Nanobody design against a Desulfoluna dehydratase

A tyrosine stands on a helix of the target, 3-hydroxyacyl-[acyl-carrier-protein] dehydratase from Desulfoluna, between an acidic patch and an exposed strand. All structures and binding effects here are computed, so they are plausible but unmeasured.

Target: MTATLSGVFCFDGADPLYEGHFPGNPVVPGSLVVEAFYKRLQEAGHAPIEAKNFRFRSFVPPGSYPYTVRCENGRAACRLFHGETPAVTGEMVLP

Starting nanobody: QVQLVESGGGLVQPGRSLRLSCAASGYKYIIPEMAWYRQAPGKQRELVASIFFSGRTNYADSVKGRFTISRDNGKNTVYLQMNSLKPEDTAVYYCNVGQGKYWGQGTQVTVSS

Here is the predicted structure of the unmutated complex.
Amino acid sequence: MTATLSGVFCFDGADPLYEGHFPGNPVVPGSLVVEAFYKRLQEAGHAPIEAKNFRFRSFVPPGSYPYTVRCENGRAACRLFHGETPAVTGEMVLP
Amino acid sequence: QVQLVESGGGLVQPGRSLRLSCAASGYKYIIPEMAWYRQAPGKQRELVASIFFSGRTNYADSVKGRFTISRDNGKNTVYLQMNSLKPEDTAVYYCNVGQGKYWGQGTQVTVSS
Repeated sequence: MTATLSGVFCFDGADPLYEGHFPGNPVVPGSLVVEAFYKRLQEAGHAPIEAKNFRFRSFVPPGSYPYTVRCENGRAACRLFHGETPAVTGEMVLP
Repeated sequence: QVQLVESGGGLVQPGRSLRLSCAASGYKYIIPEMAWYRQAPGKQRELVASIFFSGRTNYADSVKGRFTISRDNGKNTVYLQMNSLKPEDTAVYYCNVGQGKYWGQGTQVTVSS
């Protein structure tokens, strides 16, 4: 079955995991973007076991960003948008 | 393909410490979350602590301040430092990936005088 999830992730920059990361020009660490998708898939009843092929196509400063997740055939295709263009793409392996 | 191997359990006196390790193999990329659960005789398996690949952690109330979970992302290995052990911590401790999907064999921790 194919299912598509969508919404907005908020990366407010207050997370302690931002400390020391690109001082003076803050960006959301890639690990936090992956974590956001993982948590969203958990909310939808999935239990992802591996994250792969995450590509960070542009910097993601703290802020709010639309996302989509397409779930199909044991995989979840993750997209984070900065404007009209995907800023981050990747996939999760679903058991 | 996915294998989880725990080590570090044993018999210790109350107030002492143990450090558990779990090595994950069969993964090529990022494991988003790794966890420790425990099961005492006659009780249900319960979450002890979990850690995301980002380093963010969660703990059961009964272990907060005494146990510390950590991970080495380069080795896909998760650790549980258990300090100030109590007899109530006696259980088989299990490594977990996938919110109950993959389990290690378990390692016995016994806290007794």

Numbering is sequential along each chain. Swaps are always in the nanobody and are made on the baseline, the best design so far.

Design 1. Ile30Trp + Phe52Ile. Ile30 in CDR1 pairs backbones with target Ala51, while Phe52 in CDR2 lies against target Glu35, Tyr38 and Lys39. Predicted binding is weaker. No reliable pose emerges; tryptophan may be too bulky beside the strand.

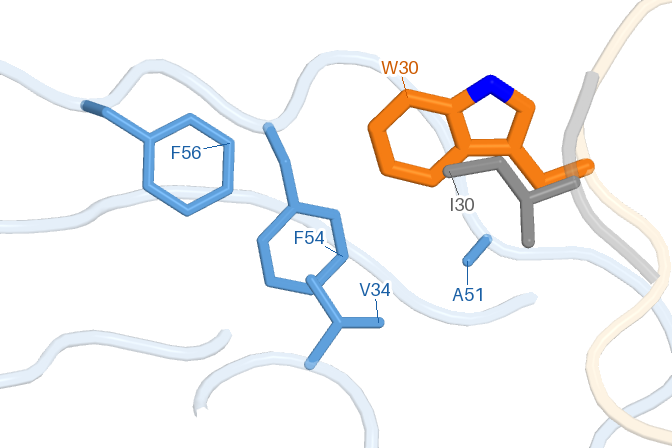
Ile30Trp, with the old side chain gray, the new one orange, and target Val34, Ala51, Phe54 and Phe56 blue. Each close-up shows one of several predicted models, with close polar atoms joined by dashes; the text counts only contacts that most of the models share.

Design 2. Ile31Val + Gly98Asn. Ile31 in CDR1 grazes target Ile49, and Gly98 in CDR3 skims target Ala47, Pro48 and Ile49. The pair is expected to hurt. The pose is uncertain, and such faint original contacts do not explain the loss.

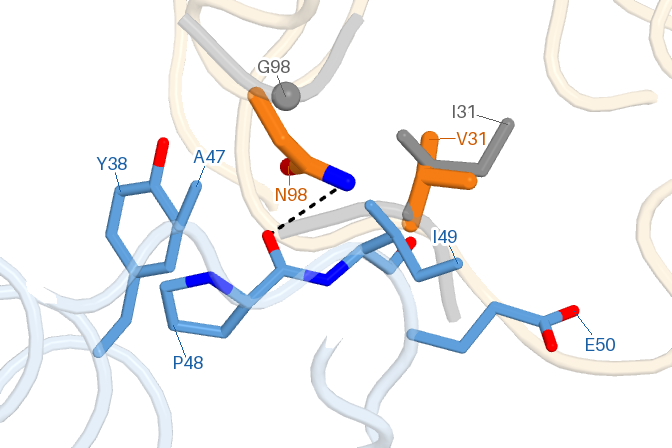
Ile31Val + Gly98Asn near target Ala47, Pro48 and Ile49.

Design 3. Tyr29Ser + Phe52Leu + Lys101Glu. Tyr29 rests on target Glu50 and Lys52, Phe52 meets the helix, and Lys101 brushes target Pro95. This is expected to be a stronger binder and becomes the baseline. Ser29 hydrogen-bonds to Glu50, Leu52 keeps target Glu35 and Tyr38 but leaves Lys39, and Glu101 settles against Pro95. Binder Ile30 also reaches target Val34. Leucine may fit the helix better, though no swap is isolated.

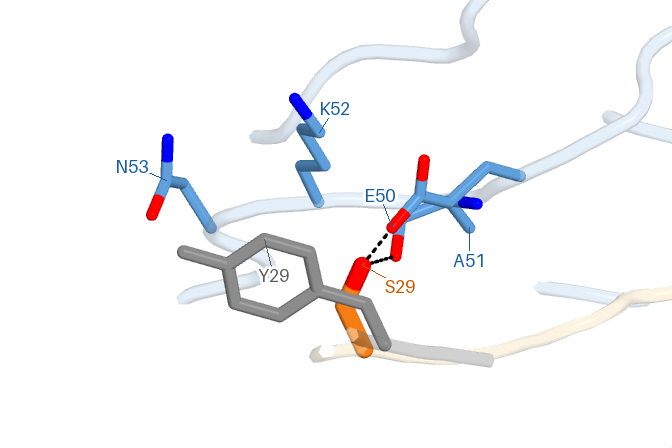
Tyr29Ser beside target Glu50 and Lys52.

Design 4. Ser29Tyr + Leu52Phe. Ser29 hydrogen-bonds to target Glu50, and Leu52 touches target Glu35 and Tyr38. Predicted binding is much weaker. Both aromatics recover their starting contacts, while binder Ile30 loses target Val34. Glu101 remains, so the previous gain probably involved position 29, 52 or both.

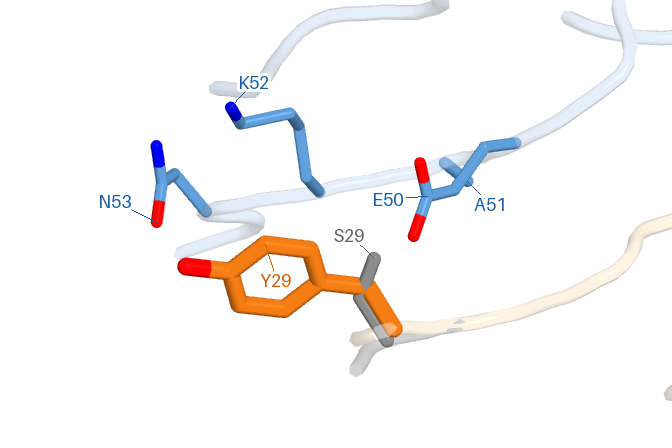
Ser29Tyr along target Glu50 to Asn53.

Design 5. Ser29Tyr + Glu33Leu + Arg56Ser. Ser29 contacts the target strand, Glu33 hydrogen-bonds to target Tyr38, and Arg56 forms salt bridges with target Asp15 and Glu35. These swaps are expected to hurt greatly. The nanobody cannot be placed reliably, perhaps because leucine cannot replace the hydrogen bond, nor serine the charge.

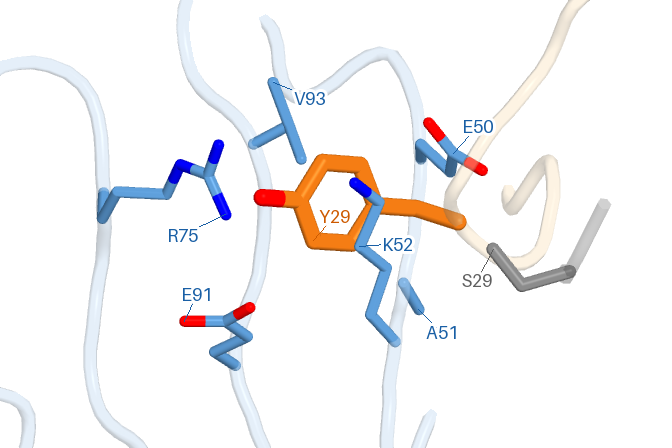
Ser29Tyr laid onto the earlier pose, near target Glu50, Lys52 and Val93.

Design 6. Ser29Pro + Phe53Tyr + Gly98Asn. Ser29 bonds to target Glu50, Phe53 leans on target Ser31, and Gly98 lies near target Pro48. A far weaker binder is expected, with no trustworthy pose. Adding proline or removing glycine restricts the backbone and could distort either loop.

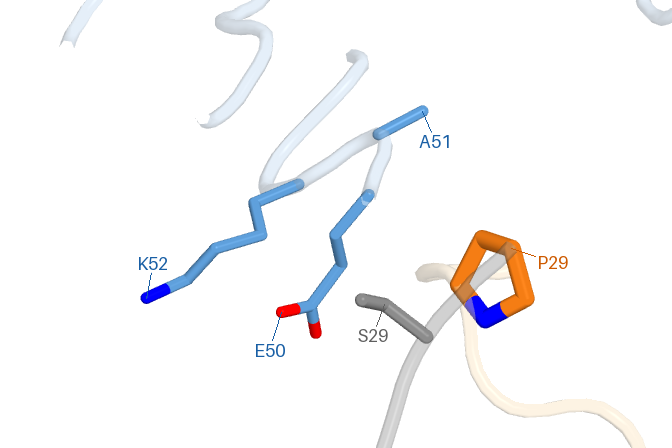
Ser29Pro beside target Glu50, Ala51 and Lys52.

Design 7. Ile31Leu + Ser54Gln + Arg56Ser. Ile31 hardly reaches target Ile49, Ser54 hydrogen-bonds to target Glu35, and Arg56 bridges the acidic patch of Asp15 and Glu35. Predicted binding is far weaker. The pose is unresolved, but disrupting CDR2's polar contacts is a plausible cause.

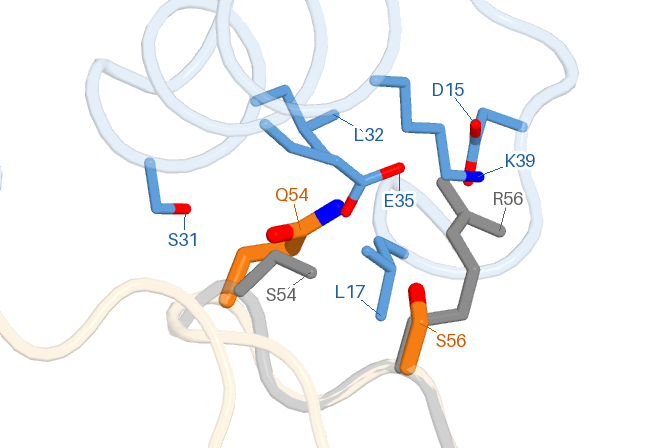
Ser54Gln + Arg56Ser laid onto the earlier pose, near target Asp15 and Glu35.

Design 8. Ile30Ser + Glu33Phe + Leu52Val. Ile30 sits against target Val34 and Ala51, while Glu33 and Leu52 both touch target Tyr38. The set is expected to hurt badly, and no dependable complex results. Smaller side chains at 30 and 52 may leave gaps, and phenylalanine lacks glutamate's hydrogen-bond acceptors.

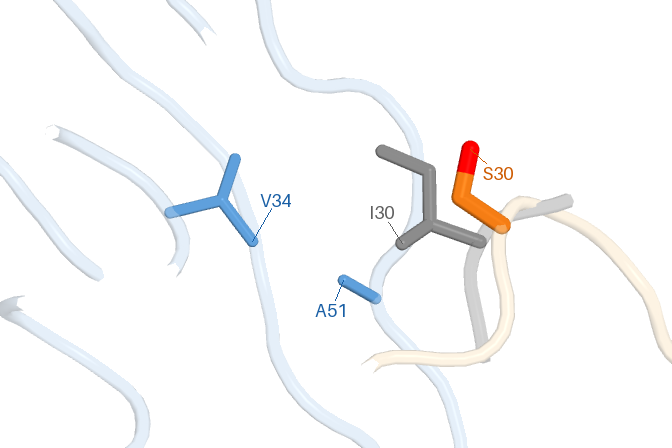
Ile30Ser laid onto the earlier pose, by target Val34 and Ala51.

Design 9. Tyr27Thr + Ser54Arg + Arg56Leu. Tyr27 hydrogen-bonds to the backbone of target Ile49, and Ser54 and Arg56 both engage target Glu35. Predicted binding is much weaker, with the placement in doubt. An arginine at 54 may not reach the acids as one at 56 does.

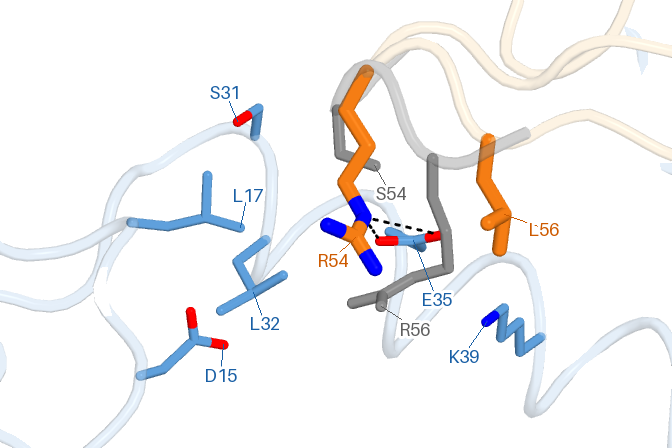
Ser54Arg + Arg56Leu near target Asp15, Ser31 and Glu35.

Design 10. Pro32Leu + Leu52Phe. Pro32 touches target Tyr38 and Glu50, and Leu52 lies on the helix. Predicted binding is about unchanged, so the baseline stays. Leu32 adds target Pro48, Ile49, Ala51 and Met92, and its backbone, now with the amide hydrogen proline lacks, bonds to Ile49. Binder Ile30 and Ser54 lose packing, and either this or Phe52 may offset the gain.

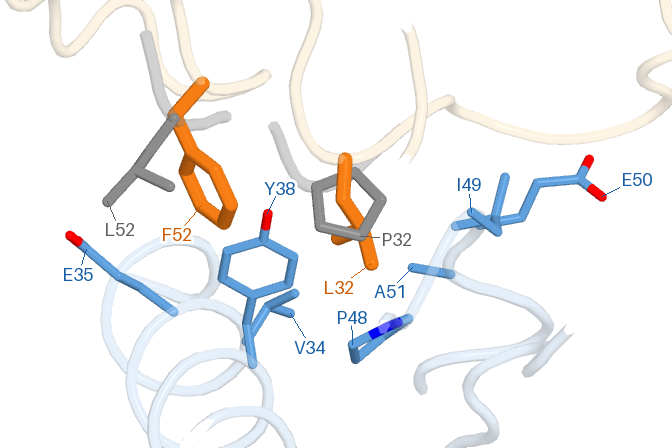
Pro32Leu + Leu52Phe around target Glu35, Tyr38 and Ile49.

Design 11. Ser54Gly + Gly98Arg. Ser54 touches target Ser31 and bonds to Glu35, while Gly98 skims target Ala47 to Ile49. This is expected to be a much weaker binder. No convincing pose appears; glycine removes the bonding hydroxyl, and arginine may crowd CDR3.

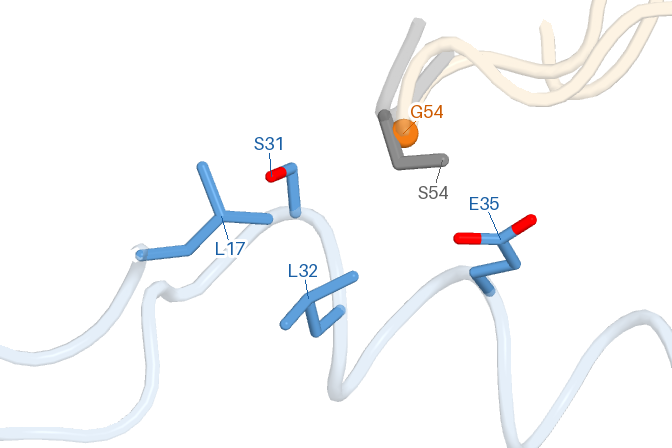
Ser54Gly beside target Ser31 and Glu35.

Design 12. Glu33Leu + Arg56Tyr + Val97Leu. Glu33 bonds to target Tyr38, Arg56 pairs with the acidic patch, and Val97 rests on target Ile49. The combination is expected to hurt severely. Its pose is unreliable, possibly because both charged anchors are gone.

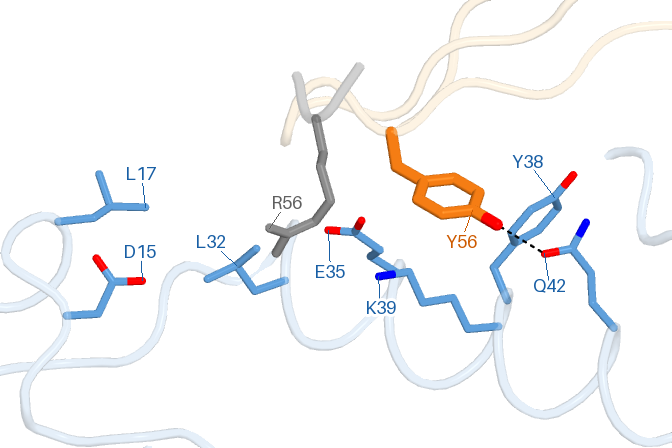
Arg56Tyr near target Asp15, Leu17 and Glu35.

Design 13. Ile30Leu + Gly98Thr + Glu101Arg. Ile30 contacts target Val34 and Ala51, Gly98 grazes the start of the target strand, and Glu101 meets target Pro95. Predicted binding is far weaker, although Thr98 gains a hydrogen bond to target Pro48's backbone. Leu30 keeps Ala51 but loses Val34, and Arg101 still touches Pro95. Altered branching or reversed charge may matter, but the contacts do not settle it.

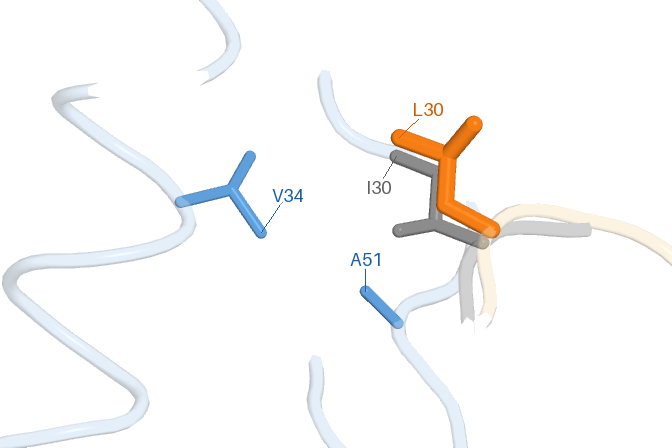
Ile30Leu beside target Val34 and Ala51.

Design 14. Tyr27Arg + Pro32Phe. Tyr27 contacts target Ile49 and Glu50, and Pro32 sits between target Tyr38 and Glu50. A much weaker binder is expected. The model finds no firm placement; a rigid phenyl ring may not fit between helix and strand.

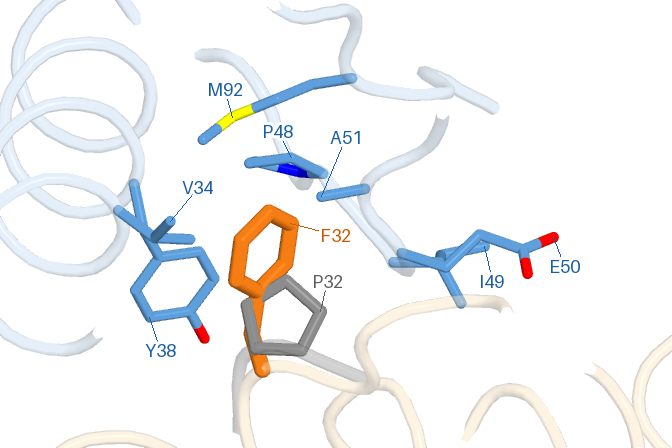
Pro32Phe among target Tyr38, Ile49 and Met92.

Design 15. Ser29Tyr + Pro32Leu. Ser29 touches target Glu50 and Lys52, and Pro32 meets target Tyr38 and Glu50. Predicted binding is stronger, and both swaps enter the baseline. Leu32 repeats its contacts from design 10, while Tyr29 now hydrogen-bonds to Lys52 and reaches target Val93. Tyr29 appeared in losing designs alongside Pro32, so its value may depend on Leu32 reseating the loop.

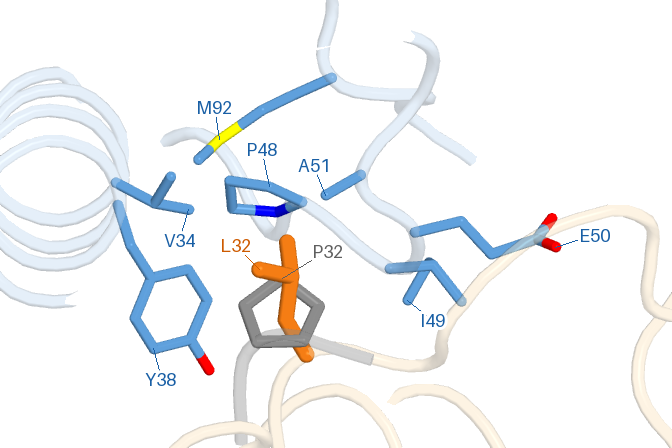
Pro32Leu among target Tyr38, Ile49 and Met92.

Design 16. Lys28Arg + Ile31Leu + Leu32Thr. Lys28's backbone bonds to target Glu50, Ile31 brushes the strand, and Leu32 fills the space between strand and helix. The swaps are expected to hurt greatly, and the pose is uncertain. Short, polar threonine probably fills that space poorly, though the other swaps may contribute.

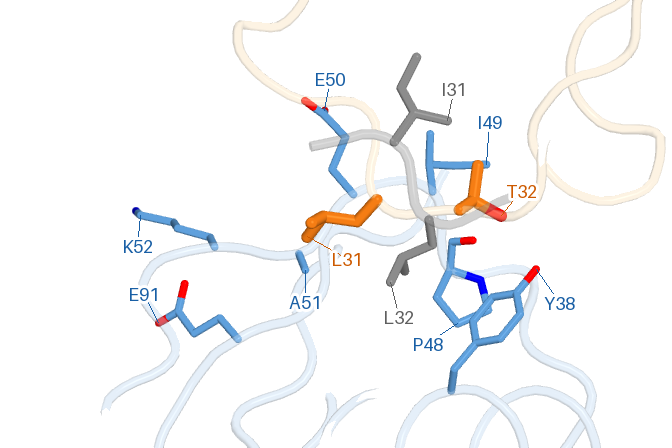
Ile31Leu + Leu32Thr laid onto the earlier pose, near target Tyr38, Ile49 and Glu50.

The best overall is design 15, which carries Pro32Leu + Phe52Leu + Lys101Glu relative to the start. It is expected to be a much stronger binder than the start, with moderate confidence in its modelled interface.

Final nanobody: QVQLVESGGGLVQPGRSLRLSCAASGYKYIILEMAWYRQAPGKQRELVASILFSGRTNYADSVKGRFTISRDNGKNTVYLQMNSLKPEDTAVYYCNVGQGEYWGQGTQVTVSS

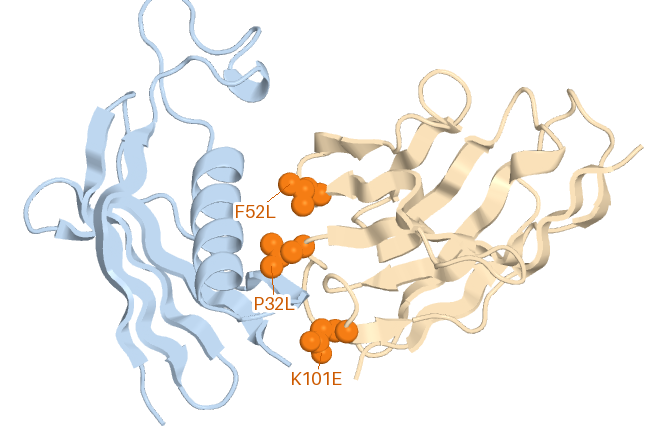
The final complex, with the target pale blue, the binder pale orange and the changed side chains as orange spheres.

The predictions favor a CDR1 that pairs with the target strand, through backbone bonds from Ile30 and Leu32 to target Ala51 and Ile49. Position 32 suits a medium aliphatic side chain reaching target Tyr38 and Met92, best accompanied by Tyr29 and Leu52. They also favor keeping a hydrogen-bond acceptor at 33 for target Tyr38, a small hydroxyl at 54 for target Glu35, and arginine at 56 for the acidic patch. In CDR3, Val97, Glu101 and Tyr102 cover target Ile49.

Changes to avoid appear to be replacing Ile30, Ile31 or Gly98, putting phenylalanine or threonine at 32, and stripping the polar anchors at 33, 54 and 56. Every design combines swaps, so these preferences for single positions remain inferences.